# Fitting a minibinder to a DUF2513 protein

The surface this binder covers lies toward the C-terminal end of its target, a DUF2513 domain-containing protein from Paenibacillus. It consists of helical segments and a connecting loop, with nonpolar side chains flanked by glutamates and lysines. The binder, 79 residues long, meets it with two helices and the loop between them.

Target sequence: MKRNMDIVRDLLLLTESLGPEGEHPQKVPYKSSWIDGVDDIEFYYHVRILEEAGFISTYHLNREFDFDTNTAGPEKYYPVTLTWQGHEFLDSIRDNNSWEKVKNSLGKNLSTVPVAVLATVTTEMAKEWALKKLGLK

Starting binder: QSSEERIIQKKVMMDRILNSIFKYYKKNPDQSVESLEAILKIVKNYYEEELKDDEFGEELMDYLKEKQKKILEKYKALQ

The predicted pose of the binder on its target:
């Protein structure tokens, strides 16, 4: 499945908005309905890659076998918080103009670039822009 | 801020970004050359816009392009 970096950004914003539950999981798992037009498979793919990259922290219940249907039950991810790296990455792409510039530069390669590397680049560019705003060009 | 200080600061920032990119790719050799080229293109496009009206823009872009070429050659050699 190809990454959609708009879904990545929306998940970071969503996780930020869930408030200061701190180190305790939210009472409700991530739901695909929180982002319009995204099915469960694509939604949970993006939750998983963000956790693996270290941008969000979640509580994950292992699948349990459902004896009524003879199938594994659904995976559930409960949001906990943005990590420090997740906050920095979100801040670097929060501005729509900056985000559009990044997407335009990547074009068709947006799905092949490692998220961790993209986050590093956008974070460093945001630091340079902040210095420019302070007159330290 | 003097012109010399600004040039040095830009080169330092370019080096920081490029070194961070290469550090990741060195630790993750399963990443494609095309993936590295895509990231380097983002950096190049950013500075092309940033420096388009800069008096020393040509010098700074030449510095960036040479550094990117070396990083790409190093990563290709690791493949």
């Amino acid at each position: 499945m190809k990454r959609n970096m708009d879904i990545v950004r929306d998940l970071l914003l969503l996780t930020e908005s869930l408030g200061p539950e701190g180190e305790h999981p939210q009472k409700v798992p991530y739901k695909s309905s929180w982002i319009d037009g995204v099915d469960d498979i694509e939604f949970y793919y993006h939750v998983r890659i963000l956790e693996e990259a270290g941008f969000i922290s979640t509580y994950h219940l292992n699948r349990e076998f459902d004896f009524d249907t003879n199938t594994a039950g659904p995976e559930k991810y409960y949001p906990v918080t943005l990590t420090w790296q997740g906050h920095e990455f979100l801040d670097s792409i929060r501005d729509n103009n900056s985000w559009e510039k990044v997407k335009n530069s990547l074009g068709k390669n947006l799905s092949t670039v490692p998220v961790a590397v993209l986050a590093t680049v956008t974070t460093e560019m945001a630091k340079e822009w902040a210095l420019k705003k302070l007159g330290l060009k | 801020q003097s012109s010399e200080e600004r040039i040095i600061q830009k080169k330092v920032m370019m080096d920081r970004i490029l070194n961070s990119i290469f550090k990741y790719y060195k630790k993750n050799p399963d990443q494609s050359v095309e993936s590295l080229e895509a990231i380097l293109k983002i950096v190049k496009n950013y500075y092309e816009e940033e420096l388009k009206d800069d008096e020393f823009g040509e010098e700074l872009m030449d510095y960036l392009k040479e550094k990117q070429k070396k990083i790409l050659e190093k990563y290709k050699a690791l493949q």

All structures and outcomes here are computed, and none has been confirmed by experiment. Each trial makes one change to the reference, meaning the best design so far, which at first is the starting binder.

## The middle of the interface

The binder's Ile17, in helix 1, rests against the target's Glu124. Should we expect p.Ile17Ala to leave binding intact, or alter it?

Alter it, for the worse, according to the prediction. The variant has no reliable modelled pose, so its contacts are unknown. A glutamate has a nonpolar stalk beneath its charged tip, and alanine is probably too short to cover it as isoleucine does.

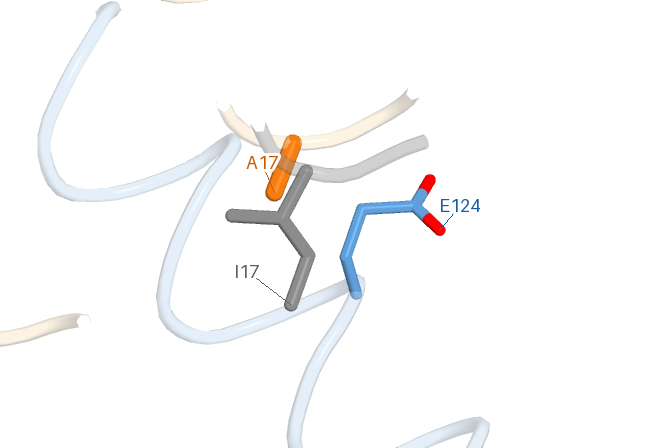
The p.Ile17Ala change beside target Glu124, with the old side chain in gray, the new one in orange and target residues in blue. These views use one predicted model apiece and draw its polar contacts as dashes; the text counts only contacts that most of the models share.

In helix 2, the binder's Ile39 touches the target's Val113, Val117 and Val121. Does p.Ile39Tyr reduce binding?

Yes, predicted binding falls, and the variant cannot be placed with confidence. One plausible reason is that tyrosine carries a polar hydroxyl into a patch of valines, where burial would cost it its hydrogen bonds to water.

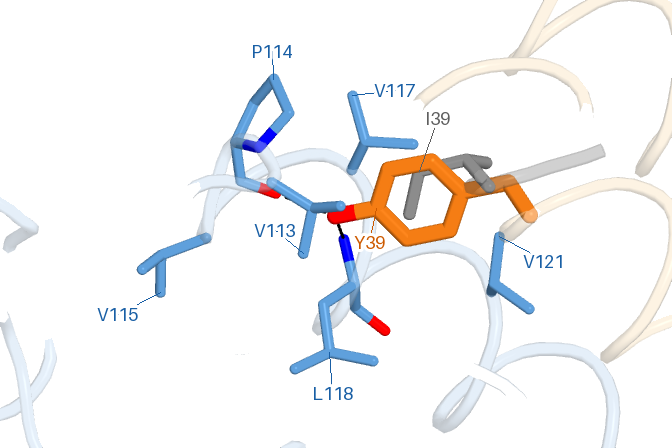
The p.Ile39Tyr change near target Val113, Val117 and Val121.

One turn along, the binder's Val43 contacts the target's Val121. True or false: p.Val43Ala strengthens binding.

False; predicted binding is essentially unchanged. The pose is uncertain, so we cannot say what alanine touches. Valine's extra methyl groups may contribute little here, but with no gain the change is not kept.

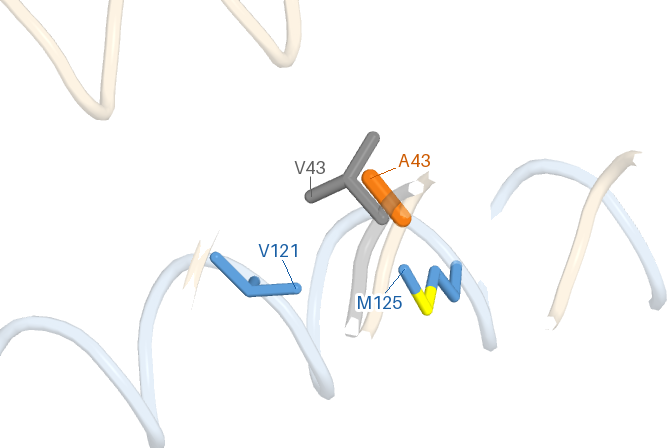
The p.Val43Ala change near target Val121 and Met125.

The binder's Ile42 lies against the target's Ser105 and Leu106. Is binding better after p.Ile42Ala, or not?

Not better; it is computed to be about the same, again without a trustworthy pose. Since most of the side chain can go at little apparent cost, isoleucine may be making limited use of this spot.

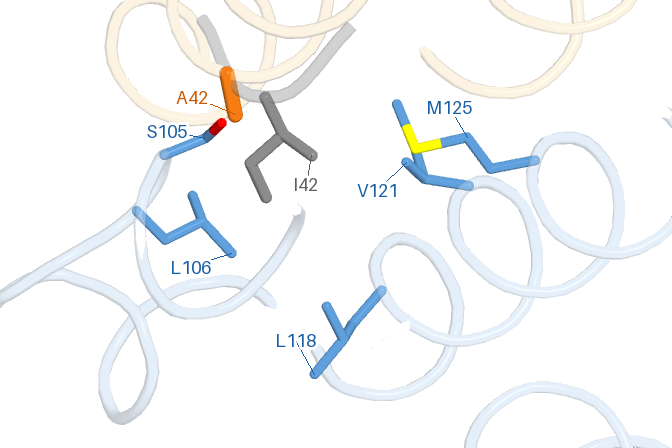
The p.Ile42Ala change near target Ser105 and Leu106.

## The binder's loop and helix 2

Gln31, in the binder's loop, leans on the target's Pro114. Can you tell whether p.Gln31Glu damages the interface?

Binding likely holds, the prediction says. Glutamate keeps the contact with Pro114. The two side chains have nearly the same shape, so this contact seems to depend little on whether the tip is charged.

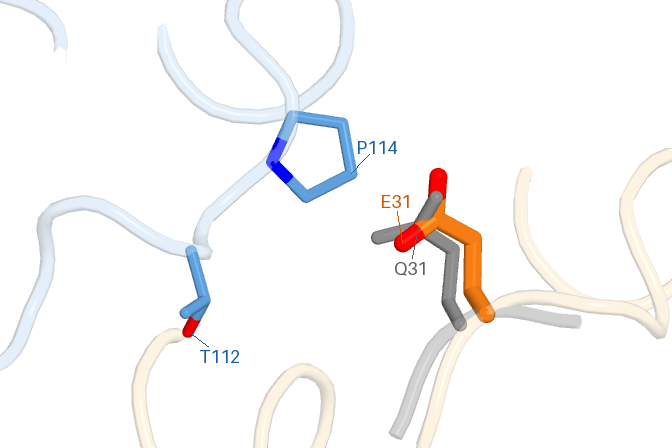
The p.Gln31Glu change near target Thr112 and Pro114.

The reference still has Ile39 against the target's Val113, Val117 and Val121. Should we expect p.Ile39Phe to preserve binding, or shift it?

Preserve it, in the model. The ring keeps Val113 and Val117, leaves Val121 and reaches the target's Pro114 and Leu118, while the binder's Ile42 picks up the target's Met125. An aromatic ring apparently fits, which points to the hydroxyl as tyrosine's problem. Nothing is gained overall, so isoleucine stays.

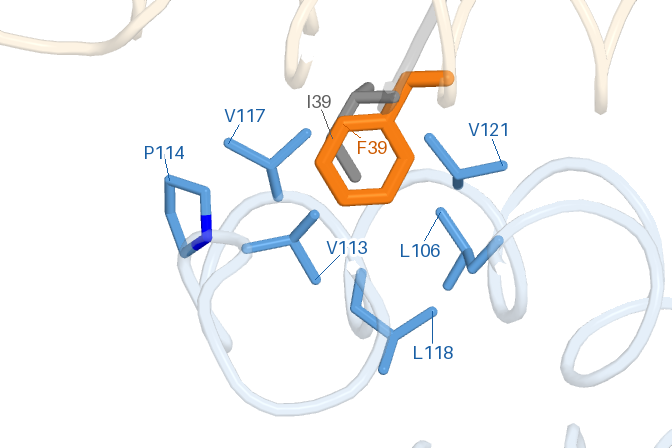
The p.Ile39Phe change among target Val113, Pro114, Val117 and Leu118.

A smaller residue can also face those same target valines in place of the binder's Ile39. Does p.Ile39Val weaken binding?

No, predicted binding holds. Valine, one carbon smaller, retains Val113 and Val117 but no longer reaches Val121. The position seems to accept a range of sizes, provided the side chain is nonpolar.

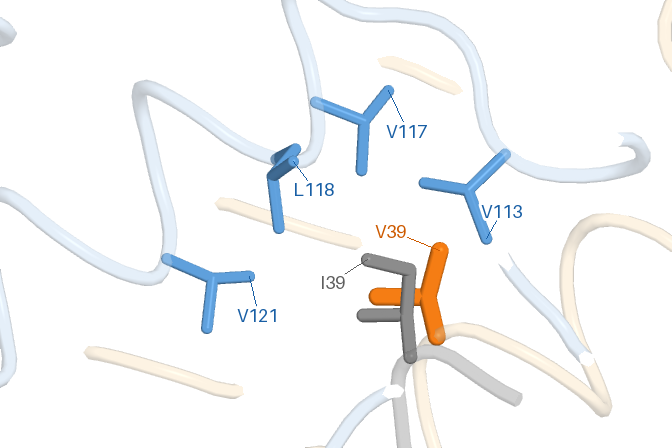
The p.Ile39Val change near target Val113, Val117 and Val121.

The binder's Ile42 still meets the target's Ser105 and Leu106. True or false: p.Ile42Arg tightens binding.

False; binding is predicted to weaken, and no dependable pose emerges. Alanine was tolerated, so losing isoleucine is unlikely to be the whole explanation. More probably a long, charged side chain is ill suited to the surface around Leu106.

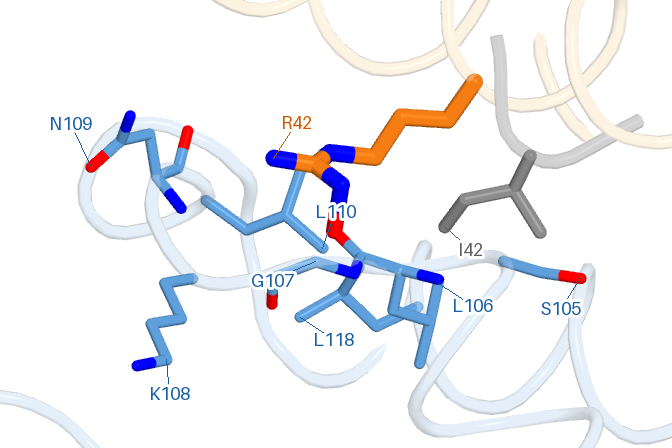
The p.Ile42Arg change near target Ser105, Leu106 and Lys108.

## Helix 2 opposite Met125

The binder's Tyr46 sits against the target's Met125. Is binding better after p.Tyr46Phe, or not?

Better, yes, as computed. Phenylalanine keeps Met125 and adds the target's Glu128, and the binder's Ile42 now touches Met125 too. Methionine is a good partner for aromatic rings, and removing the hydroxyl may let this ring settle in without the cost of burying a polar group. The design with Phe46 becomes the reference.

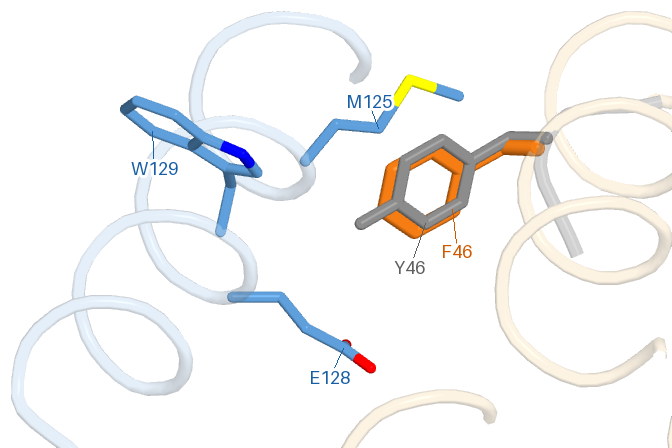
The p.Tyr46Phe change beside target Met125 and Glu128.

The binder's Phe46 now covers the target's Met125 and Glu128. Would you say that p.Phe46Glu harms the interface?

Yes, predicted binding suffers severely, and the model finds no convincing placement. Glutamate removes the ring from Met125 and would bring a negative charge close to Glu128. Either could matter, and this trial does not separate them. The predicted order of phenylalanine, tyrosine, then glutamate suggests a preference for nonpolar character.

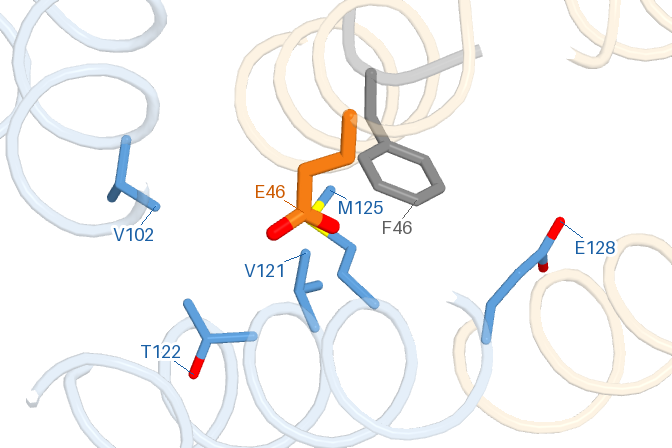
The p.Phe46Glu change, with the variant laid onto the earlier design's pose, near target Val121, Met125 and Glu128.

## Around the target's loop

With Phe46 in place, the binder's Ile39 touches the target's Leu118 as well as Val113, Val117 and Val121. Should we expect p.Ile39Tyr to leave binding intact in this setting, or move it?

Move it, for the worse, by the model's estimate. The pose is again unresolved. The surroundings of position 39 remain nonpolar, so the hydroxyl presumably meets the same difficulty as before.

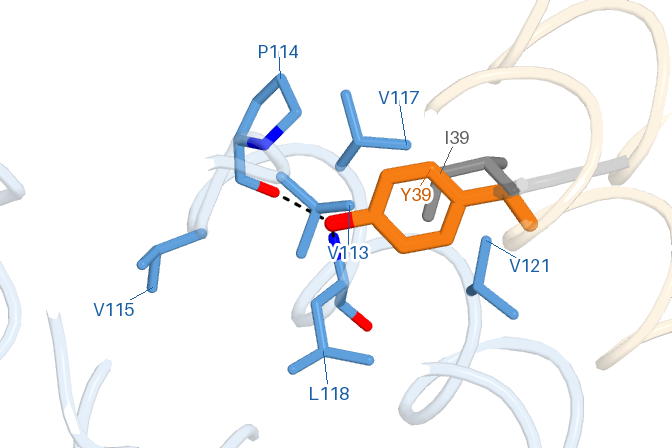
The p.Ile39Tyr change near target Val113, Val117, Leu118 and Val121.

In helix 1, the binder's Tyr24 lies over the target's Pro114 and Val117. Does p.Tyr24Leu reduce binding?

No, computed binding stays about level. Leucine keeps Val117 and trades Pro114 for the target's Thr120. Elsewhere on the binder, Asn28 reaches Pro114, Gln31 hydrogen-bonds to the backbone of the target's Thr112 and Arg16 forms a salt bridge with the target's Glu124, while Ile39 loses Leu118. These adjustments may offset the missing ring. The reference keeps Tyr24.

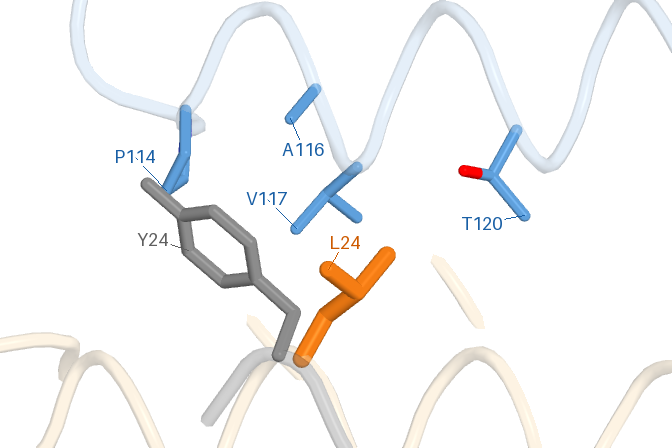
The p.Tyr24Leu change near target Pro114, Val117 and Thr120.

The binder's Ala38, in helix 2, touches Asn109 in the target's loop. True or false: p.Ala38Val strengthens binding.

False; the modelled binding gets weaker, with no reliable pose to inspect. If even alanine reaches Asn109, there may be little room for more. Valine's branching next to the backbone also makes it less favorable in a helix.

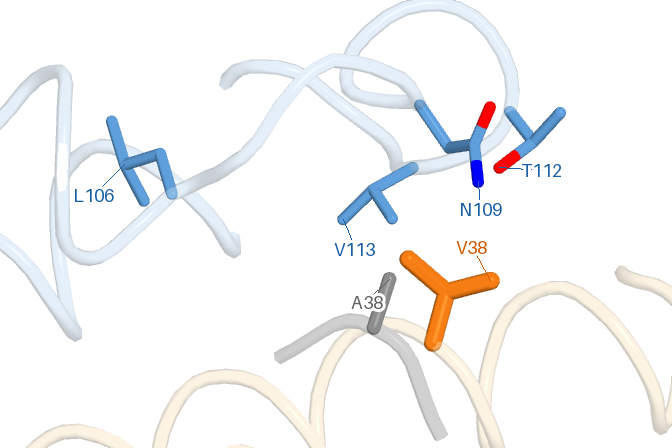
The p.Ala38Val change near target Asn109 and Thr112.

The same contact between the binder's Ala38 and the target's Asn109 can be tested with a polar side chain. Is binding better after p.Ala38His, or not?

It is not; the prediction is worse, and the placement is again uncertain. Histidine could in principle hydrogen-bond to asparagine, but like valine it is larger than alanine. Crowding is the simplest inference that covers both.

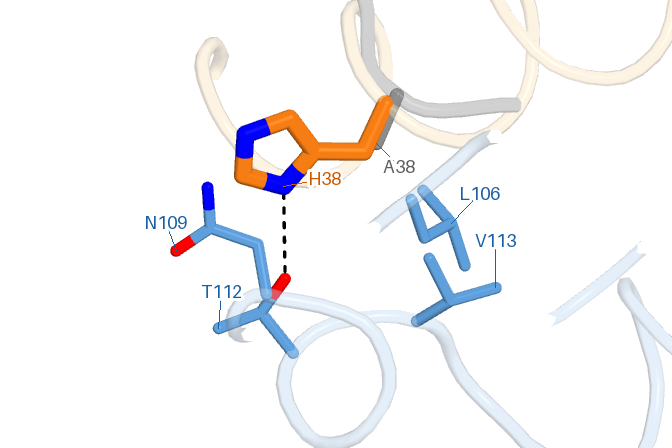
The p.Ala38His change near target Leu106, Asn109 and Thr112.

## The face from Val102 to Met125

In the reference, the binder's Ile42 contacts the target's Ser105, Leu106 and Met125. Can you tell whether p.Ile42Leu damages the interface?

It does not; predicted binding improves greatly. Leucine keeps those partners and also reaches the target's Val102 and Val121. The binder's Glu34 gains a salt bridge with the target's Lys108 and a contact with Asn109, and its Glu50 comes to rest against the target's Lys132, although Ile39 loses Leu118.

Leucine has the same atoms as isoleucine but branches one carbon farther out, which probably lets it span nonpolar residues that isoleucine and alanine leave uncovered. This design, with Leu42 and Phe46, becomes the reference.

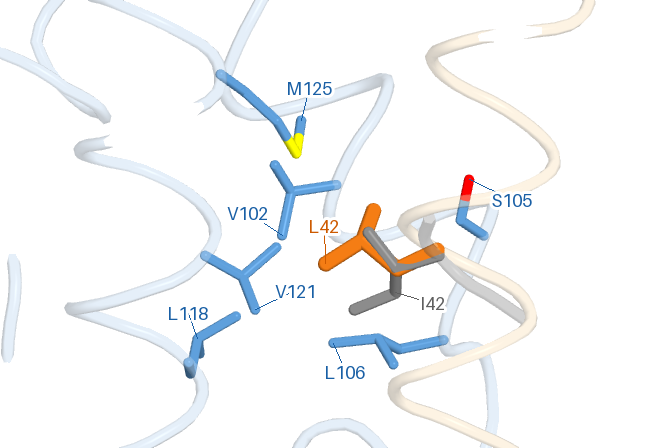
The p.Ile42Leu change among target Val102, Ser105, Leu106, Val121 and Met125.

The binder's Ile39 now touches the target's Val113 and Val117. Should we expect p.Ile39Tyr to leave binding intact alongside Leu42, or alter it?

Alter it, for the worse, in the prediction. This time the contacts can be read. Tyrosine keeps both valines, adds Leu118 and hydrogen-bonds to the target's backbone at Pro114 and Leu118, while the binder's Tyr25 loses Val117. The contacts alone do not explain the decline. Perhaps the new hydrogen bonds fail to repay the cost of burying the hydroxyl.

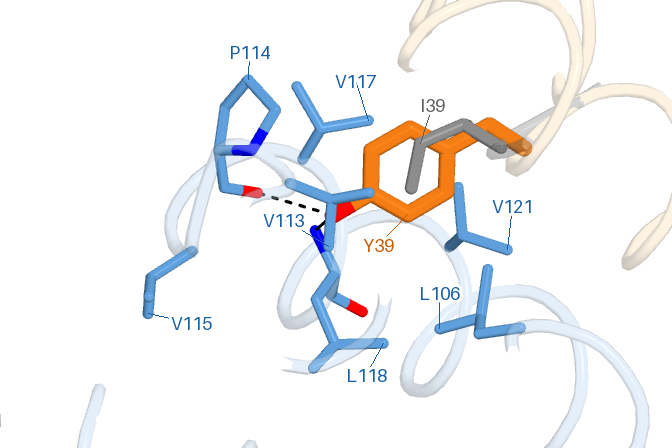
The p.Ile39Tyr change among target Val113, Pro114, Val117 and Leu118.

The binder's Tyr25, in helix 1, covers the target's Pro114 and Val117. Does p.Tyr25Lys reduce binding?

Yes, the computed loss is large. Lysine makes no consistent contact with the target. The binder's Leu36 reaches Pro114 and its Ile39 regains Val121, but Leu42 loses Val121. A flat ring suits the face of a proline, and a flexible, charged chain probably turns toward water instead.

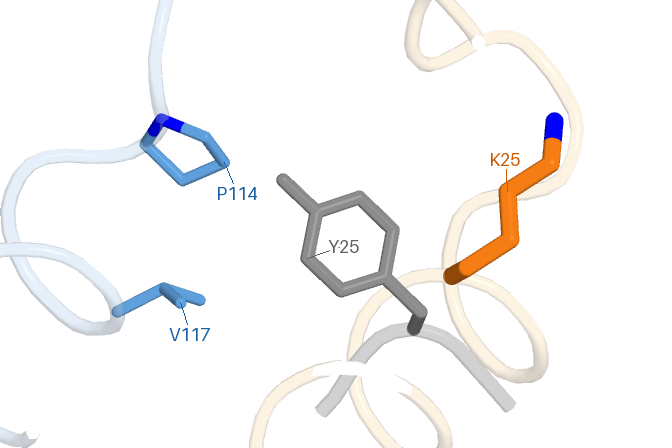
The p.Tyr25Lys change near target Pro114 and Val117.

The reference retains Ile39 against the target's Val113 and Val117. True or false: p.Ile39Leu strengthens binding.

False; predicted binding hardly moves. Leucine keeps both valines and adds Leu118, and the binder's Ser35 meets Val113, while Tyr25 loses Val117. Tyr25 lost that same contact in the preceding tyrosine trial at position 39, so this loss is unlikely to explain that result by itself. Leucine appears to be another acceptable nonpolar residue here, and the reference stands.

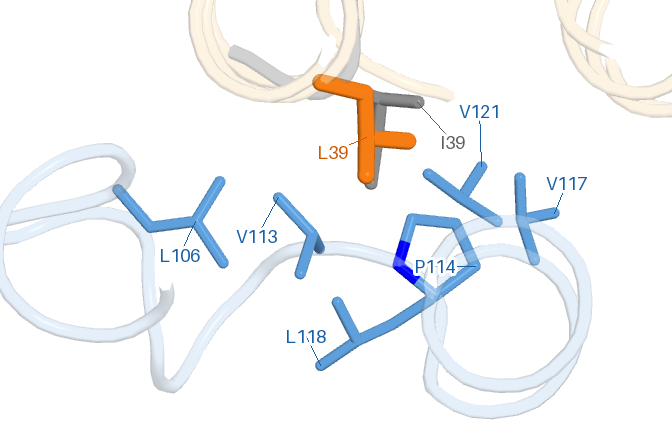
The p.Ile39Leu change among target Val113, Val117 and Leu118.

## What this target wants from a binder

The best design carries p.Tyr46Phe and p.Ile42Leu. It is predicted to bind far better than the starting binder, and its interface is modelled with confidence.

Final binder: QSSEERIIQKKVMMDRILNSIFKYYKKNPDQSVESLEAILKLVKNFYEEELKDDEFGEELMDYLKEKQKKILEKYKALQ

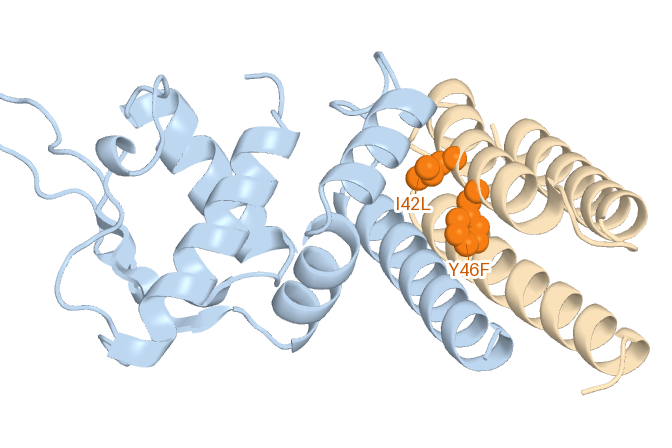
The final complex, with the target in pale blue, the binder in pale orange and the side chains changed from the start, Leu42 and Phe46, as orange spheres.

The predictions favor a nonpolar core on binder helix 2. Position 42 does best with leucine, spanning the target's Val102, Leu106, Val121 and Met125, and position 46 with phenylalanine, against Met125 and Glu128. On helix 1, they favor keeping Tyr25 over the target's Pro114 and Val117, and the bulk of Ile17 against Glu124. Binder position 38, facing the target's Asn109, appears to need a small residue such as alanine.

Other binder positions look more forgiving. Position 39 accepts isoleucine, valine, leucine or phenylalanine, position 24 accepts leucine, position 31 accepts glutamate and, less certainly, position 43 accepts alanine. Around the core, the binder's Lys10, Arg16 and Glu34 form modelled salt bridges with the target's Glu128, Glu124 and Lys108, respectively, though no trial tests them directly.

The predictions argue against lysine at binder position 25, arginine at 42 and glutamate at 46, each a charge facing nonpolar surface. They also disfavor tyrosine at 39, added bulk at 38 and trimming position 17 to alanine. What they reward is well-shaped nonpolar side chains on the surface around the target's Met125.